A minibinder for a histidine phosphatase family protein

The surface that the binder covers on its target, a histidine phosphatase family protein, consists largely of loops, where hydrophobic side chains lie among charged ones. All structures and binding effects described here are computed, and however reasonable they seem, none has been measured.

Target sequence: MKTLLILRHAKSSWKFLDRSDHDRPLNRRGKRDAPKMGRLLKEKELVPDLVISSTAIRAKDTASAVAKHSGYKGKNTKFESLYAAEPAAYITVLRDLADTYQQVLIVGHNPGVEELIETLTGEIHIIPTCTLAHIEFDIEKWSAILGQRTVRGRLIEILRPDDSE

Starting binder, 63 residues: MNIYVDAAKNLIRVGDKSYSSDQFAEPLRELKRQGYEDLAWLLFEKMKELSPERAYEAARKVQ

Predicted structure:
């Protein structure tokens, strides 16, 4: 059994118009919501054993806040290939994961996150900022995702930051 | 949804709609209202390709 937690980064700022999109930071709402999502993961016993994000500042900082407040103790891993990515890039990263990881958090971007959820589960969902899809796969190896005989992931729940406290 | 610059016509196309530089705030505001802020930022970057002054003016209006 493998568990995938897909999180869209928290809300970002429009205050710094001279920065690149990649370097846009979280706004005040995003800085509040990301810790809430971390606490929600801890409360639901969904503490990841690997935390991944894109290199974009908003995704990296969301991942850092969620990891810290969930009780995750490892280092976060970043992939430039996940910045503004389509589902194929996420799937490449997932298929290459070490099989010792059982519960992985990925922080990414729309529309890629919404499209990835549809690709993996067959379900269409709108995913606002700082909203998480909990997906389970009946597989032993990450490389089994989206092979010709891939069992689809089962969507367990959609979690929002306001679902805590 | 496709976003691209039509420099020959001095327009930006967003899906089926077209906008001149004096109309830049409307599509930014609408995308932000719908929760598509990353797409709105991409649109802002495309607007800068057409008219930096008008792009910044519009972005300030929707901050």
């Amino acid at each position: 059994m493998k568990t995938l937690l897909i999180l869209r980064h928290a809300k970002s700022s429009w205050k710094f118009l001279d920065r690149s999109d990649h370097d846009r930071p979280l706004n005040r709402r995003g800085k509040r919501d990301a810790p809430k999502m971390g606490r929600l993961l801890k409360e639901k016993e969904l503490v990841p054993d690997l935390v991944i994000s894109s290199t974009a500042i908003r995704a990296k900082d969301t991942a850092s806040a969620v990891a810290k407040h969930s009780g995750y103790k490892g280092k976060n891993t970043k992939f430039e290939s996940l910045y503004a990515a389509e589902p194929a890039a996420y799937i490449t990263v997932l298929r290459d994961l070490a099989d010792t990881y059982q519960q992985v958090l990925i922080v990414g971007h729309n529309p890629g996150v919404e499209e990835l959820i549809e690709t993996l589960t067959g379900e269409i969902h709108i995913i606002p900022t700082c909203t998480l899809a909990h997906i389970e796969f009946d597989i032993e190896k990450w490389s089994a995702i989206l092979g010709q005989r891939t069992v689809r992931g089962r969507l367990i729940e959609i979690l929002r930051p306001d679902d805590s406290e | 949804m496709n976003i691209y610059v039509d420099a020959a016509k001095n327009l930006i196309r967003v899906g089926d709609k077209s906008y001149s530089s004096d109309q830049f705030a409307e599509p930014l505001r609408e995308l932000k209202r719908q929760g598509y802020e990353d797409l709105a930022w991409l649109l802002f970057e495309k607007m800068k390709e057409l008219s930096p002054e008008r792009a910044y003016e519009a972005a300030r209006k929707v901050q």

At the outset, binder residues K32, A40, W41, F44, A59 and V62 gather around target W14, whose backbone hydrogen-bonds with binder Q63. Binder W41, F44, Y56 and A59 meet target L17. Binder E37 forms a salt bridge with target K11, as does binder D38 with target R24 and R58. Every mutation below is in the binder, and each mutant is made from and compared with the incumbent, the best design so far.

(1) E37→Q in helix 3 and Y56→N in helix 4 are together predicted to weaken binding. Glutamine lacks the charge that pairs with target K11, and asparagine replaces a tyrosine that touches target L17 and hydrogen-bonds to D18. The mutant cannot be placed reliably, so the starting design remains the incumbent.

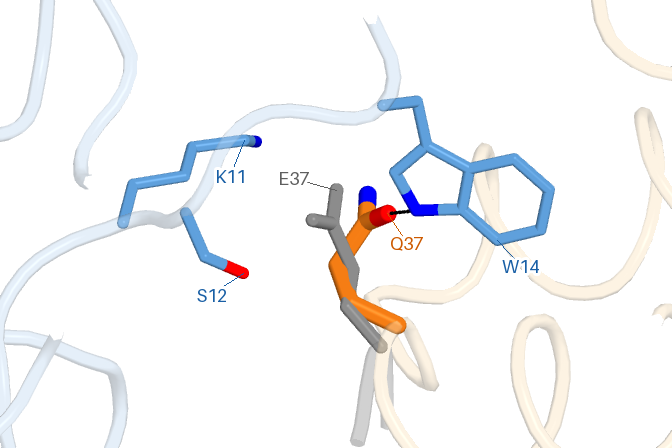
E37→Q with target K11, S12 and W14, showing the old side chain in gray, the new in orange and target residues in blue. Throughout, dashed lines are the polar contacts of just the one model drawn; the text counts only contacts that most of the models share.

(2) With W41→Y in helix 3 and A59→V in helix 4, the modelled interface improves. Tyrosine keeps the contacts with target W14, L17, D21 and R24 and adds hydrogen bonds to the backbone of F16 and R19, while valine, like alanine, meets target W14 and L17. Binder L39, L42 and E45 gain contacts, though F44, V62 and Q63 release target W14. The new hydroxyl may explain the gain, but it is not tested alone. Both mutations are kept.

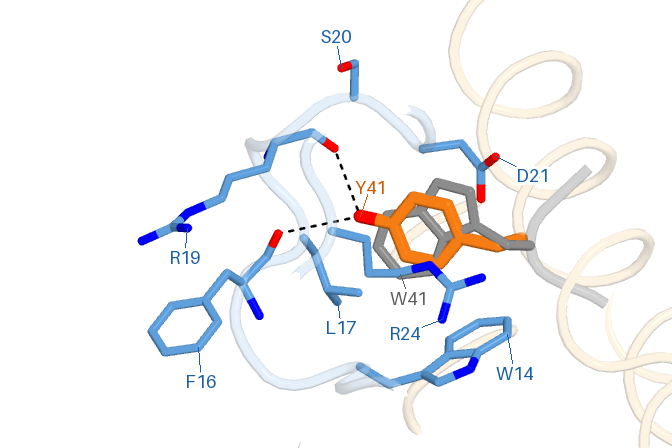
W41→Y with target W14, F16, L17, R19, D21 and R24.

(3) The mutant carrying E37→R and K48→R, both in helix 3, is expected to be a far weaker binder. Its pose is uncertain. Arginine at 37 would turn attraction to target K11 into repulsion, while the other mutation may disturb a hydrogen bond to the backbone of target L17.

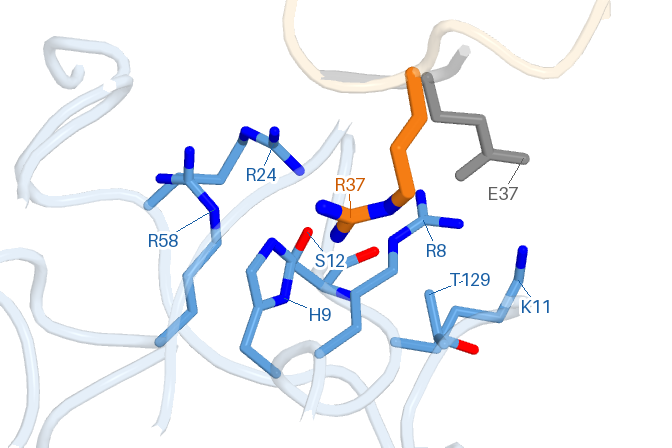
E37→R, overlaid on the earlier pose, with target R8, K11, R24 and R58.

(4) V14→N and D16→S, in helix 1, are predicted to be helpful and pass into the incumbent. Neither position touches the target consistently, before or after, so direct contacts offer no explanation. Elsewhere, binder K9 and R13 gain salt bridges to target E115 and E86 respectively, binder Y36 hydrogen-bonds to target E114, and binder V59 leaves target W14.

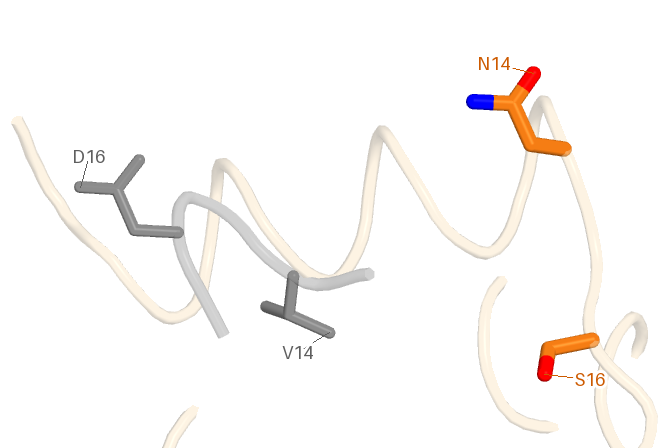
V14→N and D16→S, with the old binder overlaid on the new pose and no target residue near enough to draw.

(5) When R13→K in helix 1 accompanies the reversion Y41→W, the modelled interface deteriorates sharply. Lysine does not maintain the salt bridge to target E86. Tryptophan still lies against the target loop but loses tyrosine's hydrogen bonds to its backbone, and binder E37 loses a salt bridge to target R8. This fits a role for the hydroxyl, without isolating it.

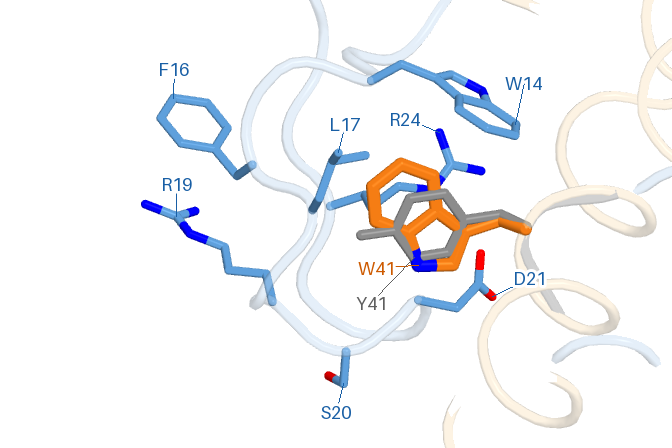
Y41→W with target W14, F16, L17, R19, D21 and R24.

(6) K32→L in helix 2, combined with E37→M, is predicted to weaken binding greatly. Both old side chains touch target W14, and the glutamate also pairs with target R8 and K11. No dependable pose emerges, but methionine could form neither salt bridge.

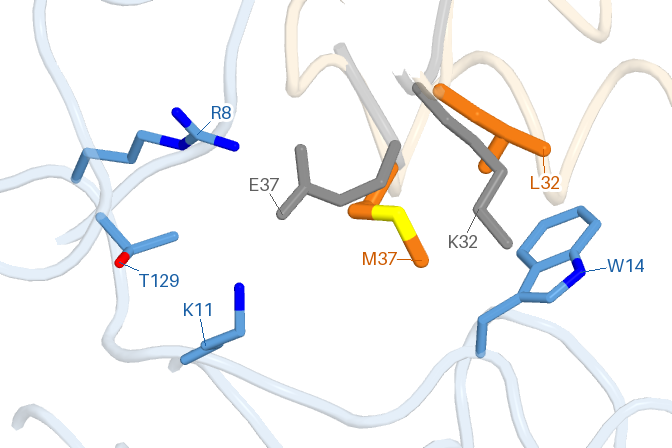
K32→L and E37→M with target R8, K11 and W14.

(7) K32→Y alone is predicted to strengthen binding, and this mutant becomes the incumbent. Tyrosine rests against target W14, as lysine does, and binder V59 regains its contact there. An aromatic ring probably offers the indole a broader, more rigid partner than a flexible lysine chain.

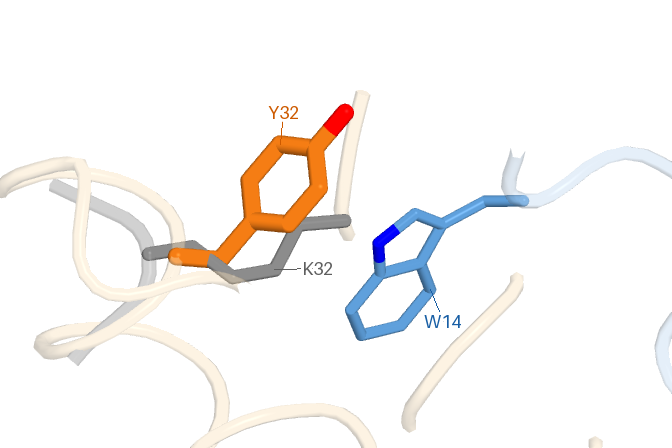
K32→Y with target W14.

(8) Y41→D and E45→Q, both in helix 3, are predicted to be very harmful. Aspartate removes the ring lying against the target loop and would bring negative charge near target D21. Glutamine replaces a residue that touches target S20 and D21 and bonds to the latter's backbone. With no trustworthy pose, the new contacts are unknown.

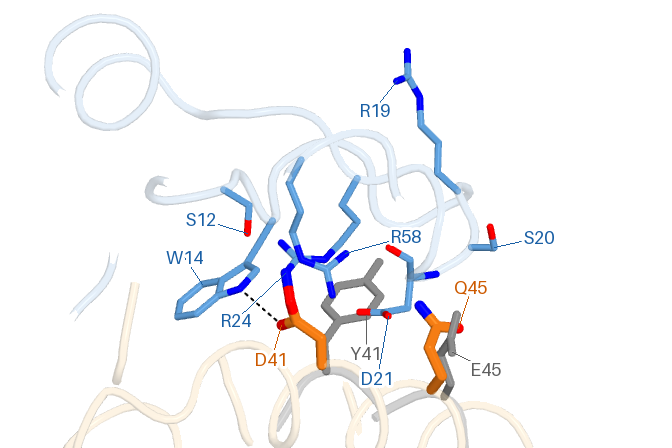
Y41→D and E45→Q with target W14, R19, S20, D21 and R24.

(9) V5→F in helix 1, L42→R in helix 3 and V62→F in the terminal loop yield what is expected to be a stronger binder. Position 5 stays on target P111, arginine extends the contact at 42 from target D21 to A84 as well, and F62 reaches target W14, which valine no longer holds. Binder E37 gains a hydrogen bond to target W14 and loses R8, while binder D38 trades target R24 for R8. All three mutations are carried forward.

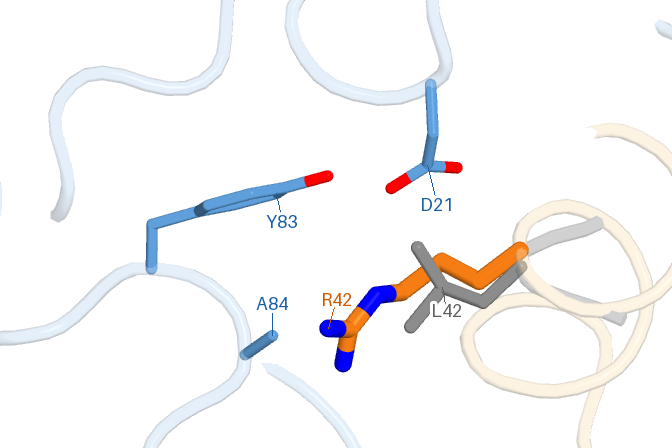
L42→R with target D21, Y83 and A84.

(10) With Y32→I, plus D38→R and F44→D in helix 3, the modelled interface deteriorates severely, leaving no convincing pose. Binder D38 pairs with target R8 and R58 and nestles against H9, H109 and N110, a site likely to repel arginine. The other mutations strip aromatic rings from target W14 and L17, so the cause may be shared.

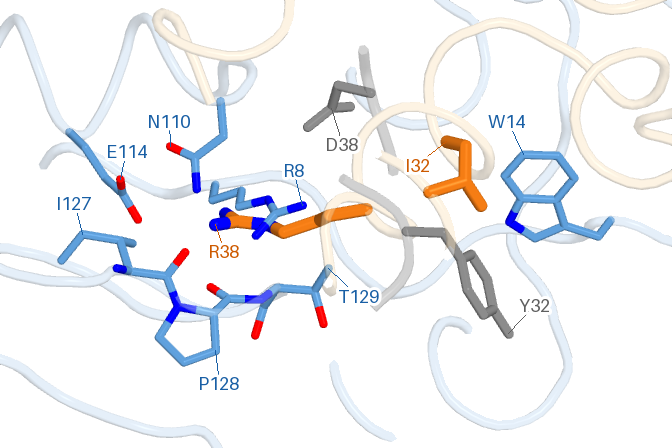
D38→R and Y32→I, overlaid on the earlier pose, with target R8, W14, N110 and E114.

(11) E37→I by itself is predicted to be very harmful. Isoleucine still touches target W14 but loses the hydrogen bond to it and the salt bridge to target K11. Neighbouring binder D38 also shifts, leaving target R8 for R24 and approaching the like-charged D21. Hydrophobic contact apparently cannot replace the carboxylate.

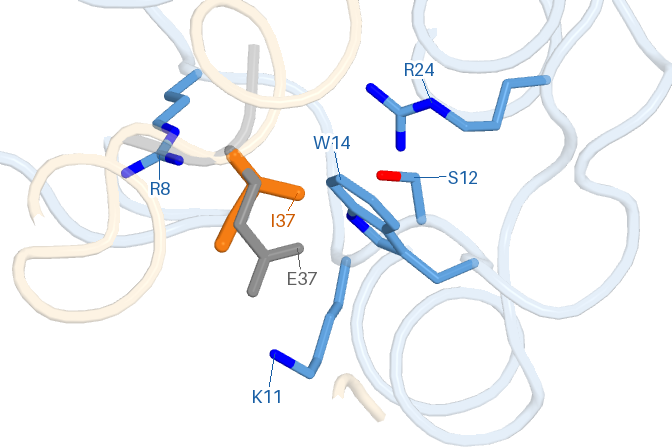
E37→I with target R8, K11, W14 and R24.

(12) L39→D, R42→K and E45→F, all in helix 3, are predicted to weaken binding substantially. The mutant's placement is unresolved. Aspartate would put a charge where leucine meets target P111, lysine may not reproduce arginine's fit against target D21 and A84, and phenylalanine cannot hydrogen-bond to the D21 backbone.

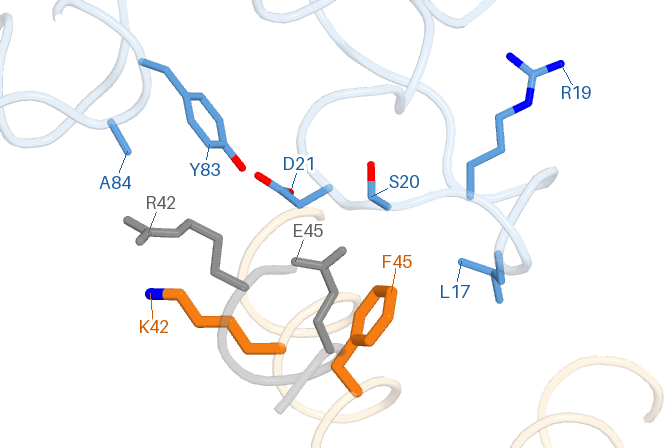
R42→K and E45→F with target S20, D21, Y83 and A84.

(13) E37→D is predicted to be harmless, with no clear gain, so the incumbent keeps glutamate. Aspartate preserves the salt bridge to target K11 and both the hydrogen bond and the packing with W14. Charge seems to matter more here than length.

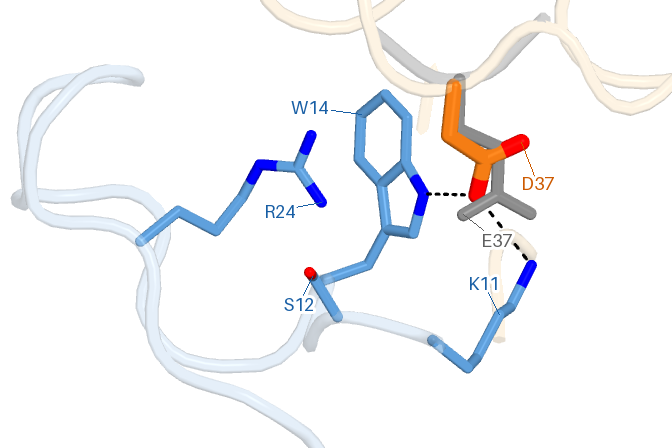
E37→D with target K11, S12, W14 and R24.

(14) The mutant with A8→L in helix 1 and R42→Y is expected to be a much weaker binder. Binder A8 has no lasting target contact, whereas R42 lies against target D21 and A84. A rigid ring may fit poorly there, or leucine may disturb the binder's fold; no reliable pose is available to decide.

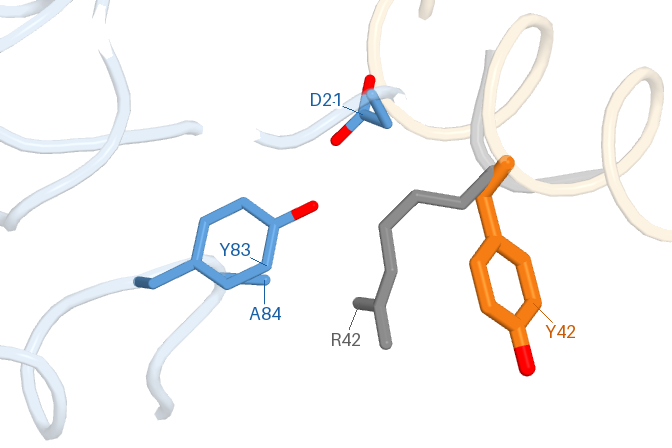
R42→Y with target D21, Y83 and A84.

(15) After Y41→K and E45→N, the modelled interface deteriorates greatly, and the binding mode becomes uncertain. Lysine lacks the ring that meets target W14 and L17 and the hydroxyl that bonds to the loop backbone. Asparagine may be too short to reach target S20 and D21.

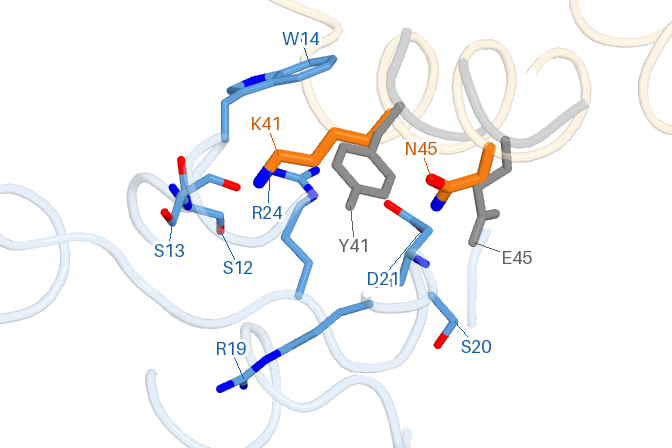
Y41→K and E45→N, overlaid on the earlier pose, with target W14, R19, S20 and D21.

(16) R42→I with K48→Y is predicted to weaken binding. Isoleucine retains target D21 but not A84, and tyrosine gives up lysine's hydrogen bond to the backbone of target L17 without finding another steady partner. Either loss could account for the decline.

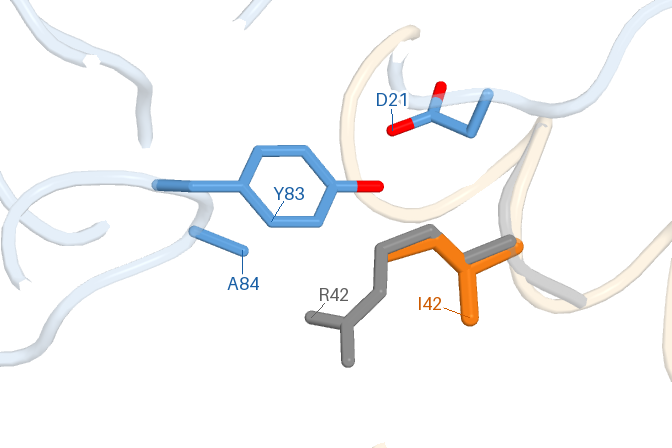
R42→I with target D21, Y83 and A84.

(17) Y36→H, in the loop before helix 3, is predicted to be highly harmful. Tyrosine lies against target N110 and E114 and hydrogen-bonds to the latter, whereas histidine makes no persistent contact, probably because it is too short. Binder D38 also loses its packing against target N110, though it regains R24.

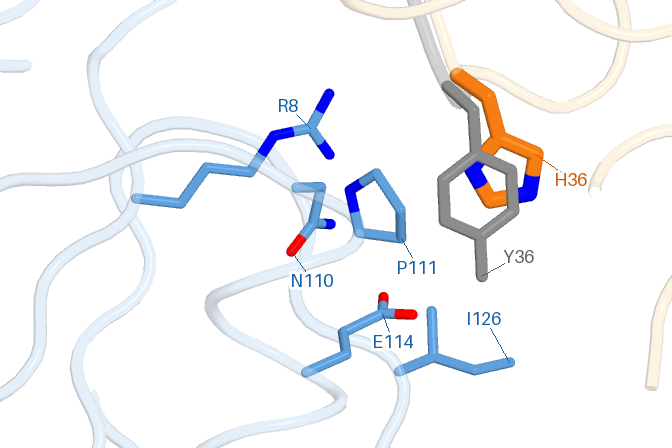
Y36→H with target N110, P111 and E114.

(18) The reversion F5→V leaves the modelled interface essentially unchanged, and the incumbent stands. Either side chain touches target P111. The gain in mutant 9 therefore probably comes from L42→R, V62→F or both.

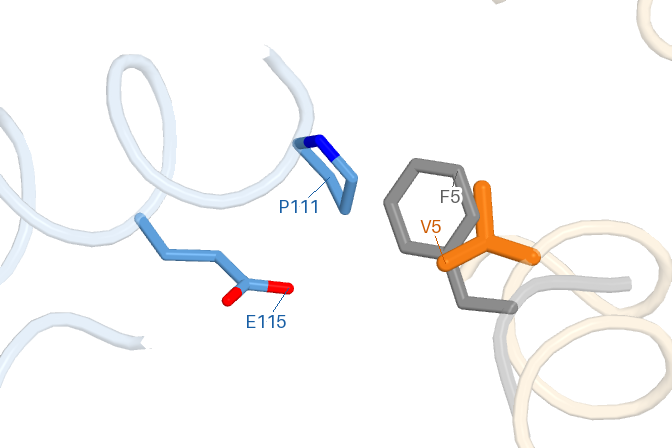
F5→V with target P111 and E115.

The best design overall is mutant 9, which carries V5→F, V14→N, D16→S, K32→Y, W41→Y, L42→R, A59→V and V62→F. Its interface is modelled with confidence, and it is expected to be a far stronger binder than the starting design.

Final sequence: MNIYFDAAKNLIRNGSKSYSSDQFAEPLRELYRQGYEDLAYRLFEKMKELSPERAYEAVRKFQ

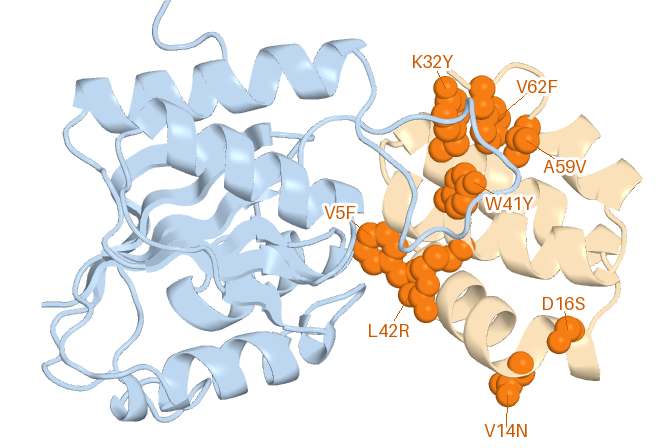
The final complex, with the target pale blue, the binder pale orange and side chains that differ from the start as orange spheres.

The predictions favor an interface carried by binder helix 3 and the loop before it. Position 37 calls for a carboxylate, glutamate or aspartate, facing target K11, and position 36 for a tyrosine reaching target N110 and E114. Evidence from combined mutations also supports aspartate at 38, beside target R8 and R58, and tyrosine at 41, which both packs against the target loop and bonds to its backbone.

Around this core, the models favor aromatic and hydrophobic cover for target W14 and L17, supplied by binder Y32 along with A40, F44, Y56, V59 and F62. Binder L39, R42, E45 and K48 make contacts that appear worth keeping, although none is tested alone, while position 5 accepts valine or phenylalanine. The changes to avoid, on these predictions, are removing or reversing the negative charges at 37 and 38, shortening Y36 to histidine, and replacing Y41 with a charged side chain.